Q: Which surface of the target does this binder cover? The target is a metal-sensitive transcriptional regulator from bacteria, and the binder is an 82-residue minibinder.
Target sequence: MADEEKARIIARLKRIEGQIRGLQRMIDEERGCEEIITQMTAARAALDSAAQIVLRHHMGQCLAQTDPEQRERNLQKALDLLFKTRA
Starting binder sequence: SKRREIKDVLKEAIKETSDIQSEFIKKILIDVAIGLFQSDDSNLSPIREAAEKSIEGLEKSDEPGSDILIKHLRKILEIINQ

Backbone model:
């Protein structure tokens, strides 16, 4: 994974960390349930978006393999992982 | 489940295109797989949209493997609609 892409993914994860800390504060402050659930939904969506970037990069690496049989095996494994993540 | 049936179709598409050296075909496979990741049995819209967009691009292409992928992507759409 290129250094720029890694930095971009890490930056997304740092923003999500901030969202989680914000949720902790909202709970301590006894903020409304609707407000808290809305923010939780946003954090989940952000994590799914980050996961999509990681998975797309991983599949690209699988396709870069030069041996067709290894490439197929790696893609099949990646697809299985992807399926389990959202099942 | 429809999601599992779609995964099985995509697995076959990967197998049948494994020898094809086209960046376009590779991009299509990734796009459709990501569509499946974004889908669940209660919402298949992401995989439907990925398949429809991919077929449109493949129909404008003369890349080797396009007909093979179109066949599998249409099968995916049939599963979604049934």

A: It covers a mostly helical face. One part runs from Asp48 to Leu63, another from Pro68 to Phe83, and the chain's last residues, Thr85 to Ala87, lie at the edge. Leu55, Met59, Leu63, Leu75, Leu79, Leu82 and Phe83 offer greasy contacts. Around them sit positive charges at Arg56, Arg71 and Arg86, and negative ones at Glu69, Glu72 and Asp80. In the starting model, the binder meets this face with its first two helices and the loops that follow them.

Q: How are the effects of substitutions judged?

A: By computation alone: nothing was measured in a laboratory, and both the structures and the verdicts come from a structure prediction model, which scored each interface. Whether any of these designs really binds is unknown.

Q: Take Ser66Lys first, in the binder's fourth helix. Is binding to the target predicted to be preserved?

A: Yes, essentially preserved in the prediction, with no gain, so the starting design remains the best design so far. Ser66 has no steady contact with the target, and neither does Lys66. The likely reason is simply that this position lies outside the interface, where even a new positive charge has little to act on.

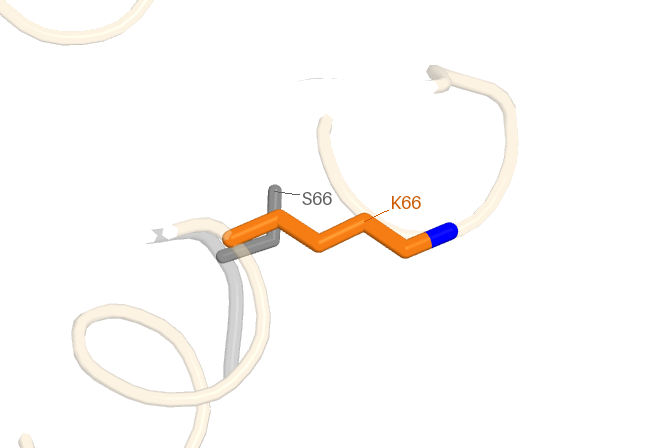
Close-up of Ser66Lys, with the old side chain gray, the new one orange and any target residues blue, as in every close-up; here no target residue is close enough to be drawn. Here and below, any dashes link polar atoms that lie close in one sampled model; only those that persist from model to model count as bonds in the text.

Q: Next is Lys11Ile, in the binder's first helix. Is it predicted to bind more tightly or more loosely than the best design so far?

A: More loosely, by prediction, so Lys11 stays. Lys11 lies against the target's Gln76 and Leu79, forms a salt bridge with Asp80, and hydrogen-bonds to Gln76 through its backbone. The model doesn't place Ile11 with confidence, so its contacts can't be read. Isoleucine has no charge to offer Asp80, which may be part of the cost.

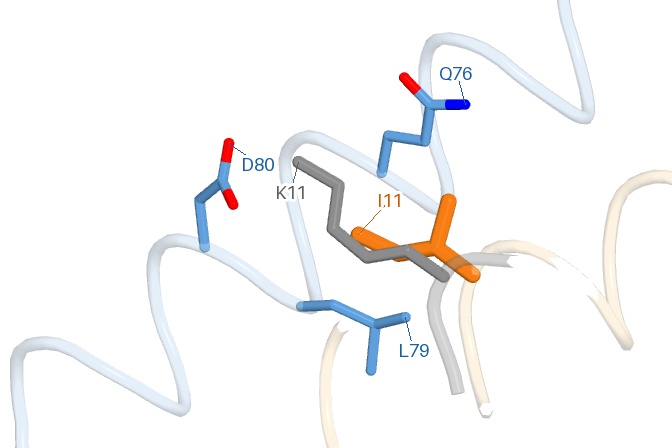
Close-up of Lys11Ile beside the target's Gln76, Leu79 and Asp80.

Q: Does the binder bind better, in the prediction, with Arg3Asn, Arg4Gln and Lys26Arg together? The first two are in helix 1, the third in helix 2.

A: No, worse, and all three substitutions are dropped. Before the change, Arg3's side chain hydrogen-bonds to the backbone of the target's Phe83 and also touches Arg86. Arg4 rests on Phe83, and Lys26 reaches Leu63, including its backbone. None of the replacements is placed confidently. The shorter, uncharged side chains at 3 and 4 may reach Phe83 less well, but the three changes can't be separated.

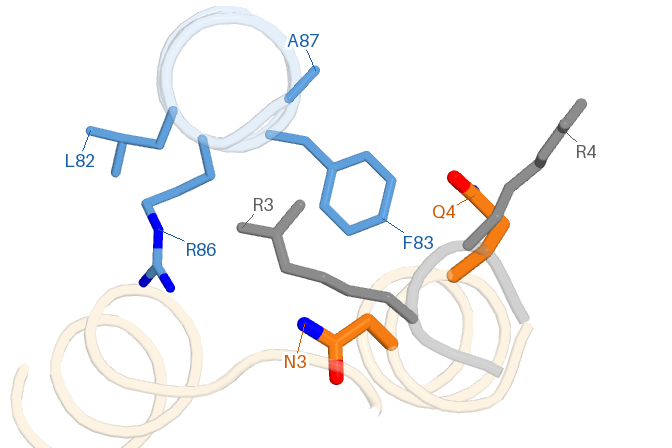
Close-up of Arg3Asn and Arg4Gln near the target's Leu82, Phe83, Arg86 and Ala87.

Q: Consider Ile14Val in helix 1 with Ser18Arg in the loop after it. Is predicted binding preserved?

A: Preserved and improved, according to the model, so both substitutions are carried forward in a new best design. Ile14 touches only the target's Leu75, while Val14 also meets Glu72 and Gln76. Position 18 keeps its backbone hydrogen bond to Arg71 and its contact with Glu72, and Arg18 adds a salt bridge with Glu72 and contact with Pro68. The new opposite-charge pair is a plausible source of the gain, though the valine came with it.

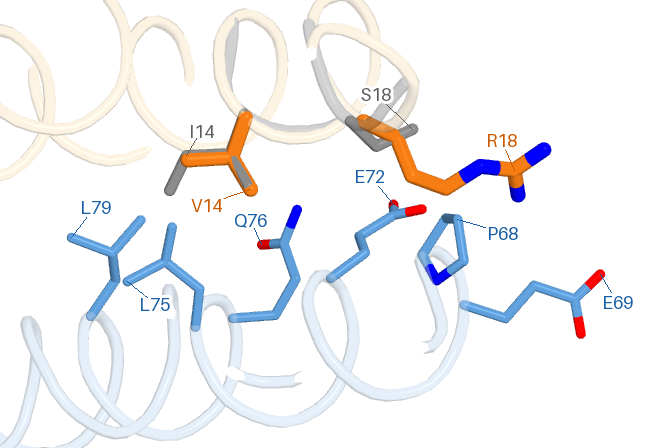
Close-up of Ser18Arg and Ile14Val near the target's Pro68, Glu69, Glu72, Leu75, Gln76 and Leu79.

Q: From that design, try Arg4Thr in helix 1 and Phe37Ala near the end of helix 2. Is the pair expected to bind more tightly or more loosely?

A: Far more loosely, in the prediction, and neither is kept. Thr4 still touches the target's Phe83. Phe37 had covered Ala51, Gln52, Leu55, Leu82 and Arg86, with a backbone hydrogen bond to Arg86, whereas Ala37 touches only Leu82. Nearby, Ile34 and Gln38 also lose contacts. The small alanine probably leaves much of this patch uncovered, although the two substitutions were not tested apart.

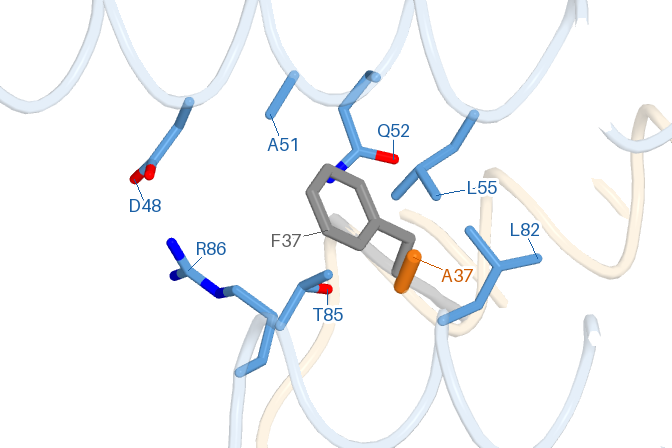
Close-up of Phe37Ala near the target's Asp48, Ala51, Gln52, Leu55, Leu82, Thr85 and Arg86.

Q: Does the binder bind better, by prediction, with Leu36Phe alone, also in helix 2?

A: No, about the same, so Leu36 stays. Leu36 rests on the target's Leu82, and Phe36 adds contact with Phe83. Meanwhile the neighboring Phe37 loses its contact with Arg86. That loss may offset the benefit of the larger ring.

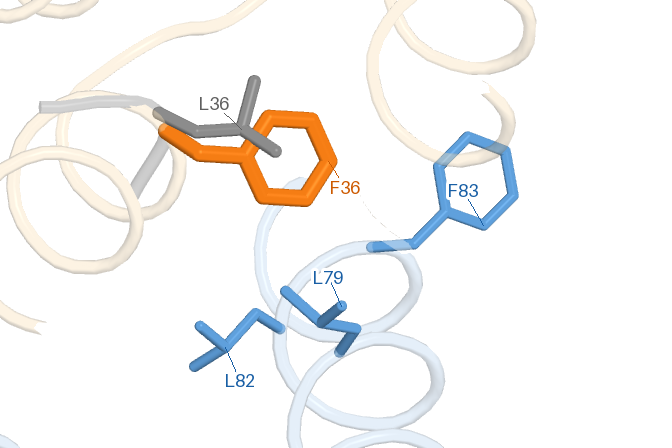
Close-up of Leu36Phe near the target's Leu79, Leu82 and Phe83.

Q: What about Lys7Arg, Phe37Tyr and Asp40Glu together, in helix 1, helix 2 and the loop beyond it? Is predicted binding preserved?

A: Yes, essentially preserved, but not improved, so none is carried forward. Arg7 keeps Lys7's salt bridge with the target's Asp80 and its contact with Phe83. Tyr37 covers the same residues as Phe37 but without the backbone hydrogen bond to Arg86. Glu40 forms a salt bridge with Arg86, which Asp40 only grazes in this model. Each replacement broadly preserves the old chemistry, which fits the flat result.

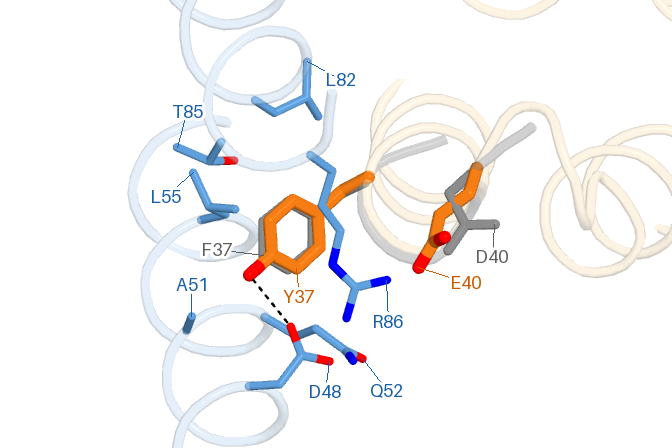
Close-up of Phe37Tyr and Asp40Glu near the target's Asp48, Ala51, Gln52, Leu55, Leu82, Thr85 and Arg86.

Q: Now Leu10Val in helix 1, Asp31Gly in helix 2 and Ser39Gln in the loop that follows. Tighter or looser, as modelled?

A: Much looser, the model predicts, and all three are rejected. Val10 still touches the target's Leu79, as Leu10 does, and position 39 remains at the fringe near Arg86. The clearest loss is at position 31, where Asp31 forms a salt bridge with Arg56 and Gly31 has no steady contact. Losing Arg56's polar partner may contribute, but the trio can't be untangled.

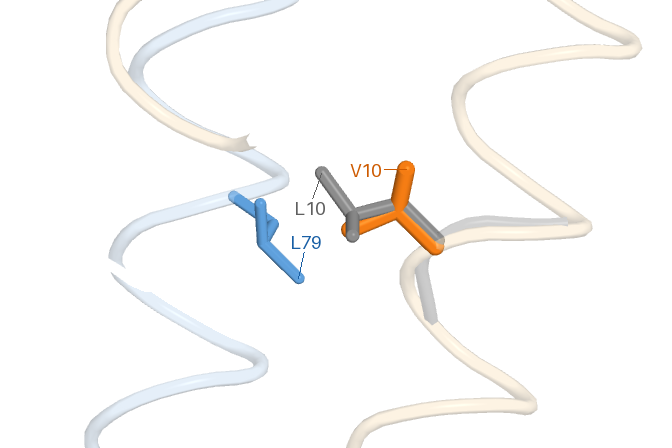
Close-up of Leu10Val near the target's Leu79.

Q: Does the binder bind better, in the prediction, with Arg3Val, Arg18Lys and Leu36Gln?

A: No, far worse, so the best design so far is unchanged. Arg3's side chain hydrogen-bonds to the backbone of the target's Leu82 and Phe83, while Val3 keeps only contact with Phe83. Lys18 still pairs with Glu72, adds Glu69, and loses Pro68. At 36, contact moves from Leu82 to Phe83. Valine's inability to hydrogen-bond through its side chain may hurt, as may a polar glutamine in a greasy area, but no single substitution can be blamed.

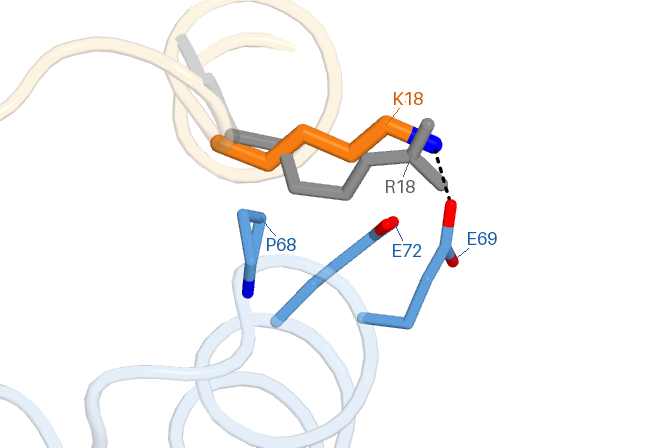
Close-up of Arg18Lys near the target's Pro68, Glu69 and Glu72.

Q: Is predicted binding preserved with Asp31Glu and Phe37Leu, both in helix 2?

A: No, it is greatly reduced, and both are set aside. They replace Asp31, the salt-bridge partner of the target's Arg56, and Phe37, which covers the patch from Ala51 to Arg86. Neither new side chain is placed with confidence, so the contacts don't explain the drop. Leucine does lack phenylalanine's aromatic ring, but its share of the loss is unknown.

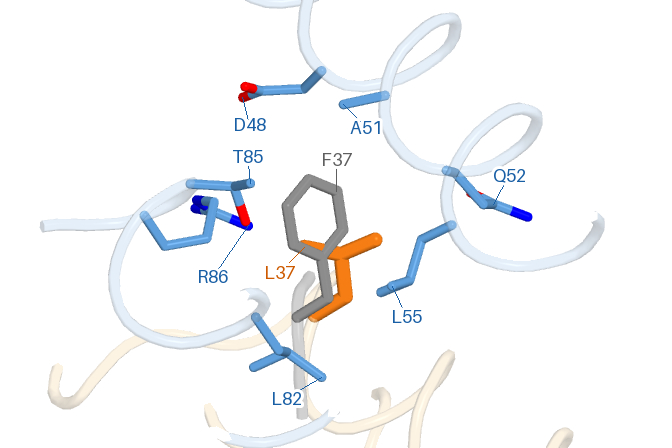
Close-up of Phe37Leu near the target's Asp48, Ala51, Gln52, Leu55, Leu82, Thr85 and Arg86.

Q: Then Phe37Trp by itself. Is it predicted to bind more tightly or more loosely than the best design so far?

A: More tightly, by prediction, and Trp37 joins the new best design. It keeps all of Phe37's contacts, including the backbone hydrogen bond to the target's Arg86, and adds contact with Asp48 and a hydrogen bond to Thr85. Gln38 loses its hydrogen bond to Gln52. Tryptophan's larger aromatic surface and its ability to hydrogen-bond probably account for the gain, and no other substitution shares the credit.

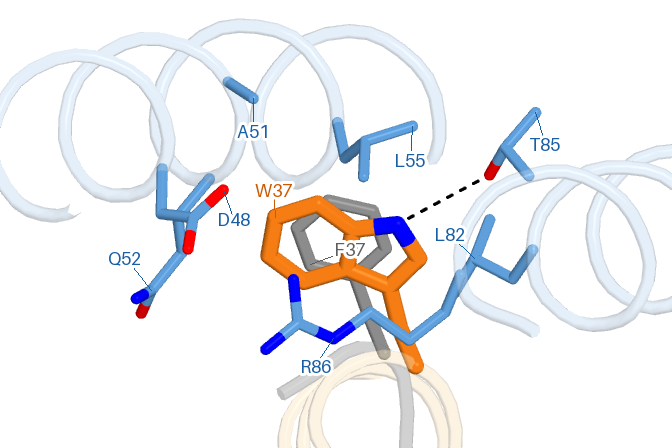
Close-up of Phe37Trp near the target's Asp48, Ala51, Gln52, Leu55, Leu82, Thr85 and Arg86.

Q: With Trp37 in place, does the binder bind better, as predicted, with Arg18Lys and Trp37Tyr?

A: No, worse, so Arg18 and Trp37 both remain. Lys18 keeps its backbone hydrogen bond to the target's Arg71 and its contact with Glu72, but its salt bridge is now with Glu69 instead of Glu72. Tyr37 gives up Asp48, Ala51 and the hydrogen bonds to Thr85 and Arg86. Gln38 regains Gln52, evidently without making up the difference. Tyrosine's smaller size may matter here, though Lys18 could also contribute.

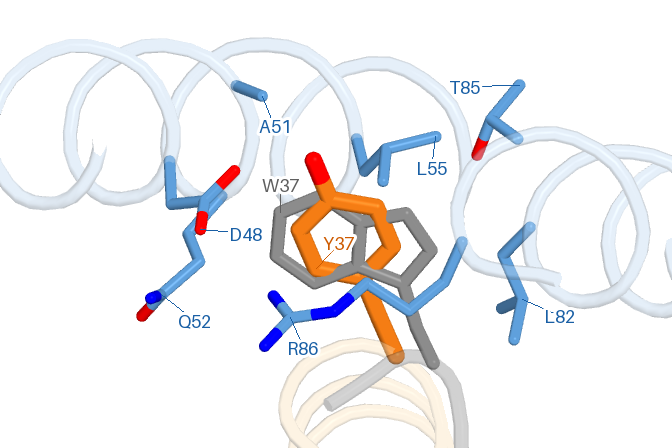
Close-up of Trp37Tyr near the target's Asp48, Ala51, Gln52, Leu55, Leu82, Thr85 and Arg86.

Q: What of Arg3Trp with Lys15Tyr, both in helix 1? Is predicted binding preserved?

A: No, it is greatly reduced, and neither is adopted. Trp3 touches the target's Phe83 and Arg86 but loses Arg3's side-chain hydrogen bonds to the backbone of Leu82 and Phe83. Tyr15 still meets Glu72, as Lys15 does. Elsewhere in helix 1, Lys7 loses its salt bridge with Asp80, and Arg4 and Lys11 lose greasy contacts. Two bulky rings may disturb how this helix sits, but which matters more is unclear.

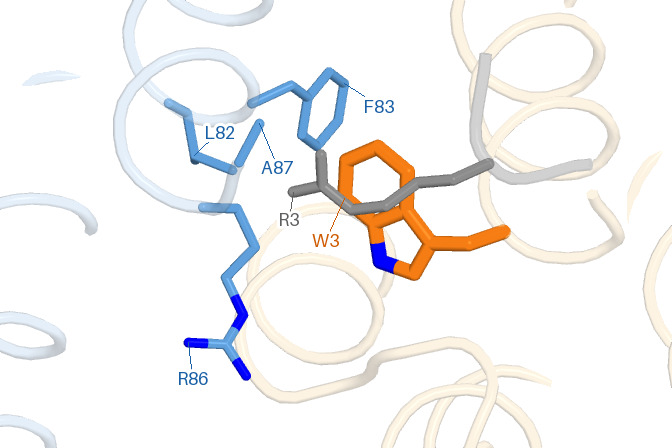
Close-up of Arg3Trp near the target's Leu82, Phe83, Arg86 and Ala87.

Q: And Lys15Arg with Asp31Asn: tighter or looser than the best design so far, by prediction?

A: Neither; the pair is predicted to bind about as well, and the best design stays as it was. Arg15 touches the target's Glu72 just as Lys15 does, with the same positive charge. Asn31 replaces the salt bridge to Arg56 with a hydrogen bond. Keeping a polar partner for Arg56 may be enough here.

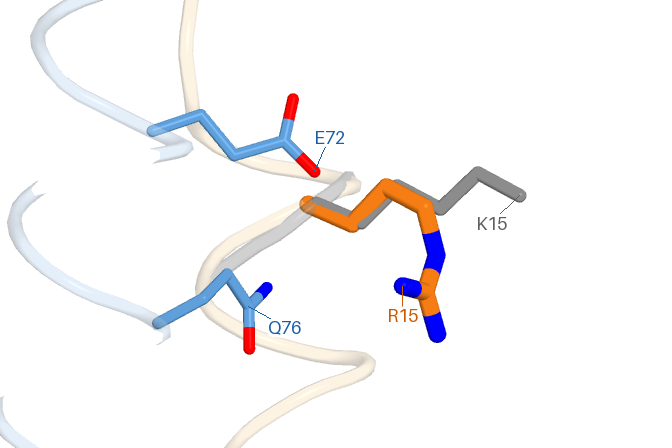
Close-up of Lys15Arg near the target's Glu72 and Gln76.

Q: Does the binder bind better, in the model's view, with Lys7His and Val14Leu in helix 1?

A: No, worse, so Lys7 and Val14 are retained. His7 exchanges the salt bridge with the target's Asp80 for a hydrogen bond, keeps Phe83 and adds Leu79. Leu14 touches Leu75, Gln76 and Leu79, where Val14 in this model touches only Leu75. The contacts don't account for the decline; if anything, they grow.

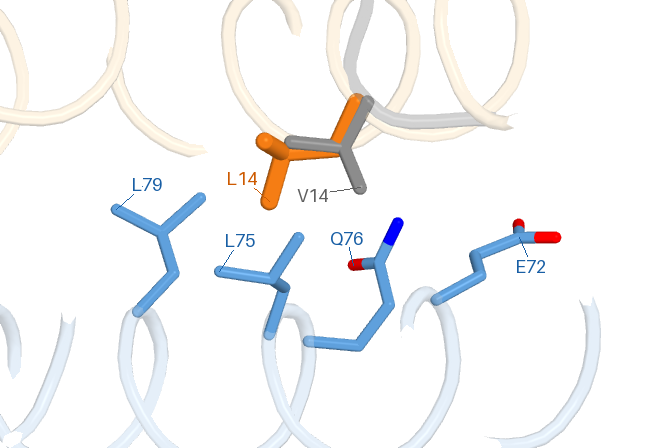
Close-up of Val14Leu near the target's Glu72, Leu75, Gln76 and Leu79.

Q: Leu10Tyr is next, alone in helix 1. Is predicted binding preserved?

A: No, it's reduced, and Leu10 stays. Both Leu10 and Tyr10 touch the target's Leu79. The change shows next door, where Lys11 loses its contact with Gln76, its backbone hydrogen bond there and its salt bridge with Asp80. Tyrosine's extra bulk may be what disturbs Lys11.

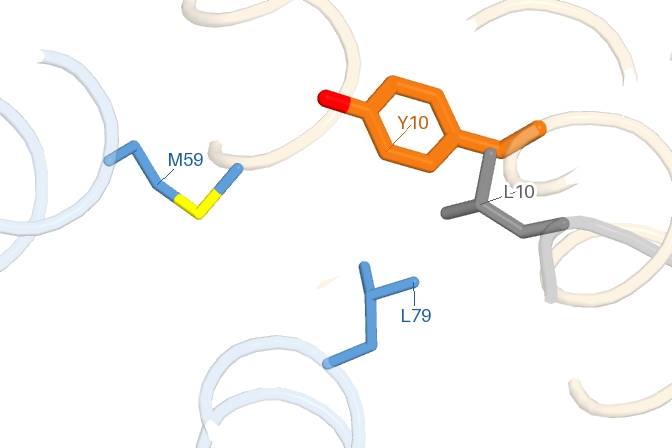
Close-up of Leu10Tyr near the target's Met59 and Leu79.

Q: How about Asp19Asn, in the loop after helix 1, with Leu29Ile in helix 2? Tighter or looser, as predicted?

A: Neither; binding is expected to be about the same, and the substitutions are not carried forward. Position 19 only skims the target's Pro68 and Arg71 before and after. Leu29 lightly meets Met59 and Leu75, and Ile29 only Met59. Trp37 gains a side-chain hydrogen bond to the backbone of Thr85. Both substituted positions are peripheral, which probably explains their small effect.

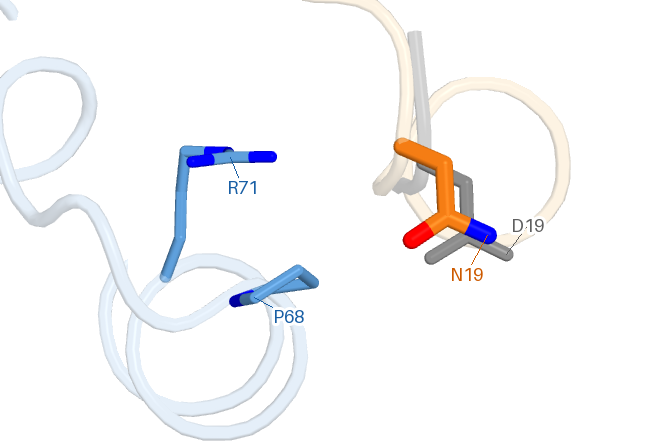
Close-up of Asp19Asn near the target's Pro68 and Arg71.

Q: Does the binder bind better, by prediction, with Ser22Pro in the loop before helix 2, plus Ala33Phe and Leu36Phe within that helix?

A: Yes, better, and all three enter the new best design. Position 22 has no steady contact in either form. Ala33 touches the target's Met59, and Phe33 extends to Leu79 and Leu82. Leu36 has no steady contact in this model, while Phe36 meets Leu79, Leu82 and Phe83. Lys11 loses its salt bridge with Asp80. Two large aromatic rings on a greasy patch are a likely benefit, but the proline's share is unknown.

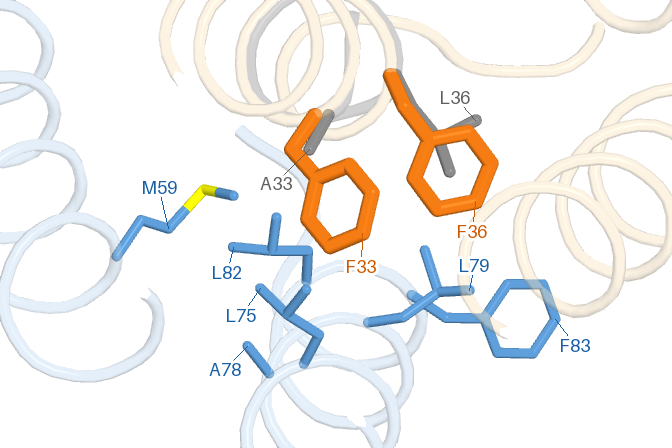
Close-up of Ala33Phe and Leu36Phe near the target's Met59, Leu75, Ala78, Leu79, Leu82 and Phe83.

Q: Building on that, is predicted binding preserved with Lys7Phe, Gln21Ser and Ile30Thr, in helix 1, the following loop and helix 2?

A: Yes, essentially preserved, without a gain, so the best design so far stands. Phe7 still touches the target's Leu79, Asp80 and Phe83 but gives up the salt bridge with Asp80. Ser21 loses Gln21's contact and hydrogen bond with Arg71, and Thr30 loses Leu63. In return, Pro22 meets Arg71 and Ile25 reaches Leu63. These new contacts may offset the losses.

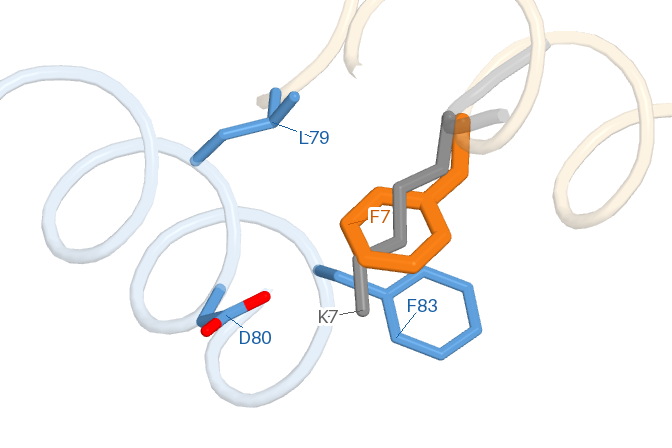
Close-up of Lys7Phe near the target's Leu79, Asp80 and Phe83.

Q: Which design is the overall best, then?

A: The one carrying Ile14Val, Ser18Arg, Ser22Pro, Ala33Phe, Leu36Phe and Phe37Trp. It is predicted to bind far better than the starting design, and its interface is modelled with confidence.
Final binder sequence: SKRREIKDVLKEAVKETRDIQPEFIKKILIDVFIGFWQSDDSNLSPIREAAEKSIEGLEKSDEPGSDILIKHLRKILEIINQ

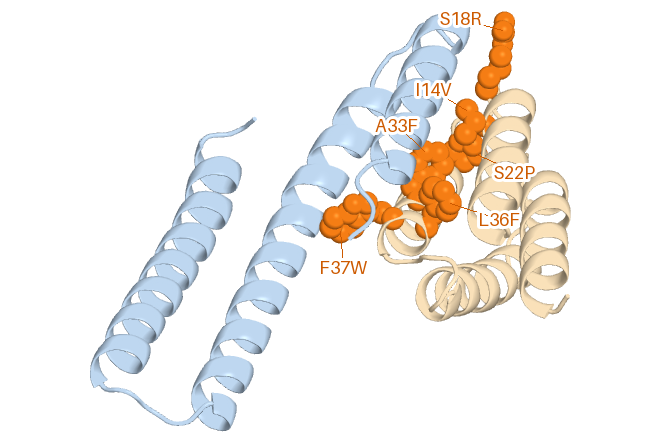
The whole final complex, with the target pale blue, the binder pale orange and the side chains that differ from the starting design shown as orange spheres.

Q: What does this target want from a binder?

A: The predictions favor a broad aromatic side chain at binder position 37, covering the target's Gln52, Leu55, Leu82 and Arg86. Trp beats Phe there in a direct comparison, while Ala and Leu appear only in combinations that fare far worse. Positions 33 and 36 favor Phe against Met59, Leu79, Leu82 and Phe83, but that gain came with Ser22Pro, and Leu36Phe alone changed little.

In helix 1, Leu10 suits Leu79, and Tyr there is predicted to be worse. Lys11 is also worth keeping, since Ile alone weakens the prediction, although the best design manages without its salt bridge to Asp80. Arg3 is favored for its hydrogen bonds to the target's backbone near Phe83; Asn, Val and Trp all appear in weaker combinations. Val14 and Arg18 improved the prediction as a pair, with Arg18 facing Glu72.

Position 31 should offer Arg56 a polar partner: Asp serves, and Asn looked tolerable alongside Lys15Arg. Gly and Glu both belong to much weaker combinations, so a negative charge alone is no guarantee. Position 7 seems more forgiving, with Arg and Phe both tolerated in company.

What to avoid is shrinking the side chain at 37, crowding position 10, or assuming that more contacts always mean a better prediction. Val14Leu with Lys7His gained contacts and still fared worse. Where substitutions were made together, these remain leads to test one at a time.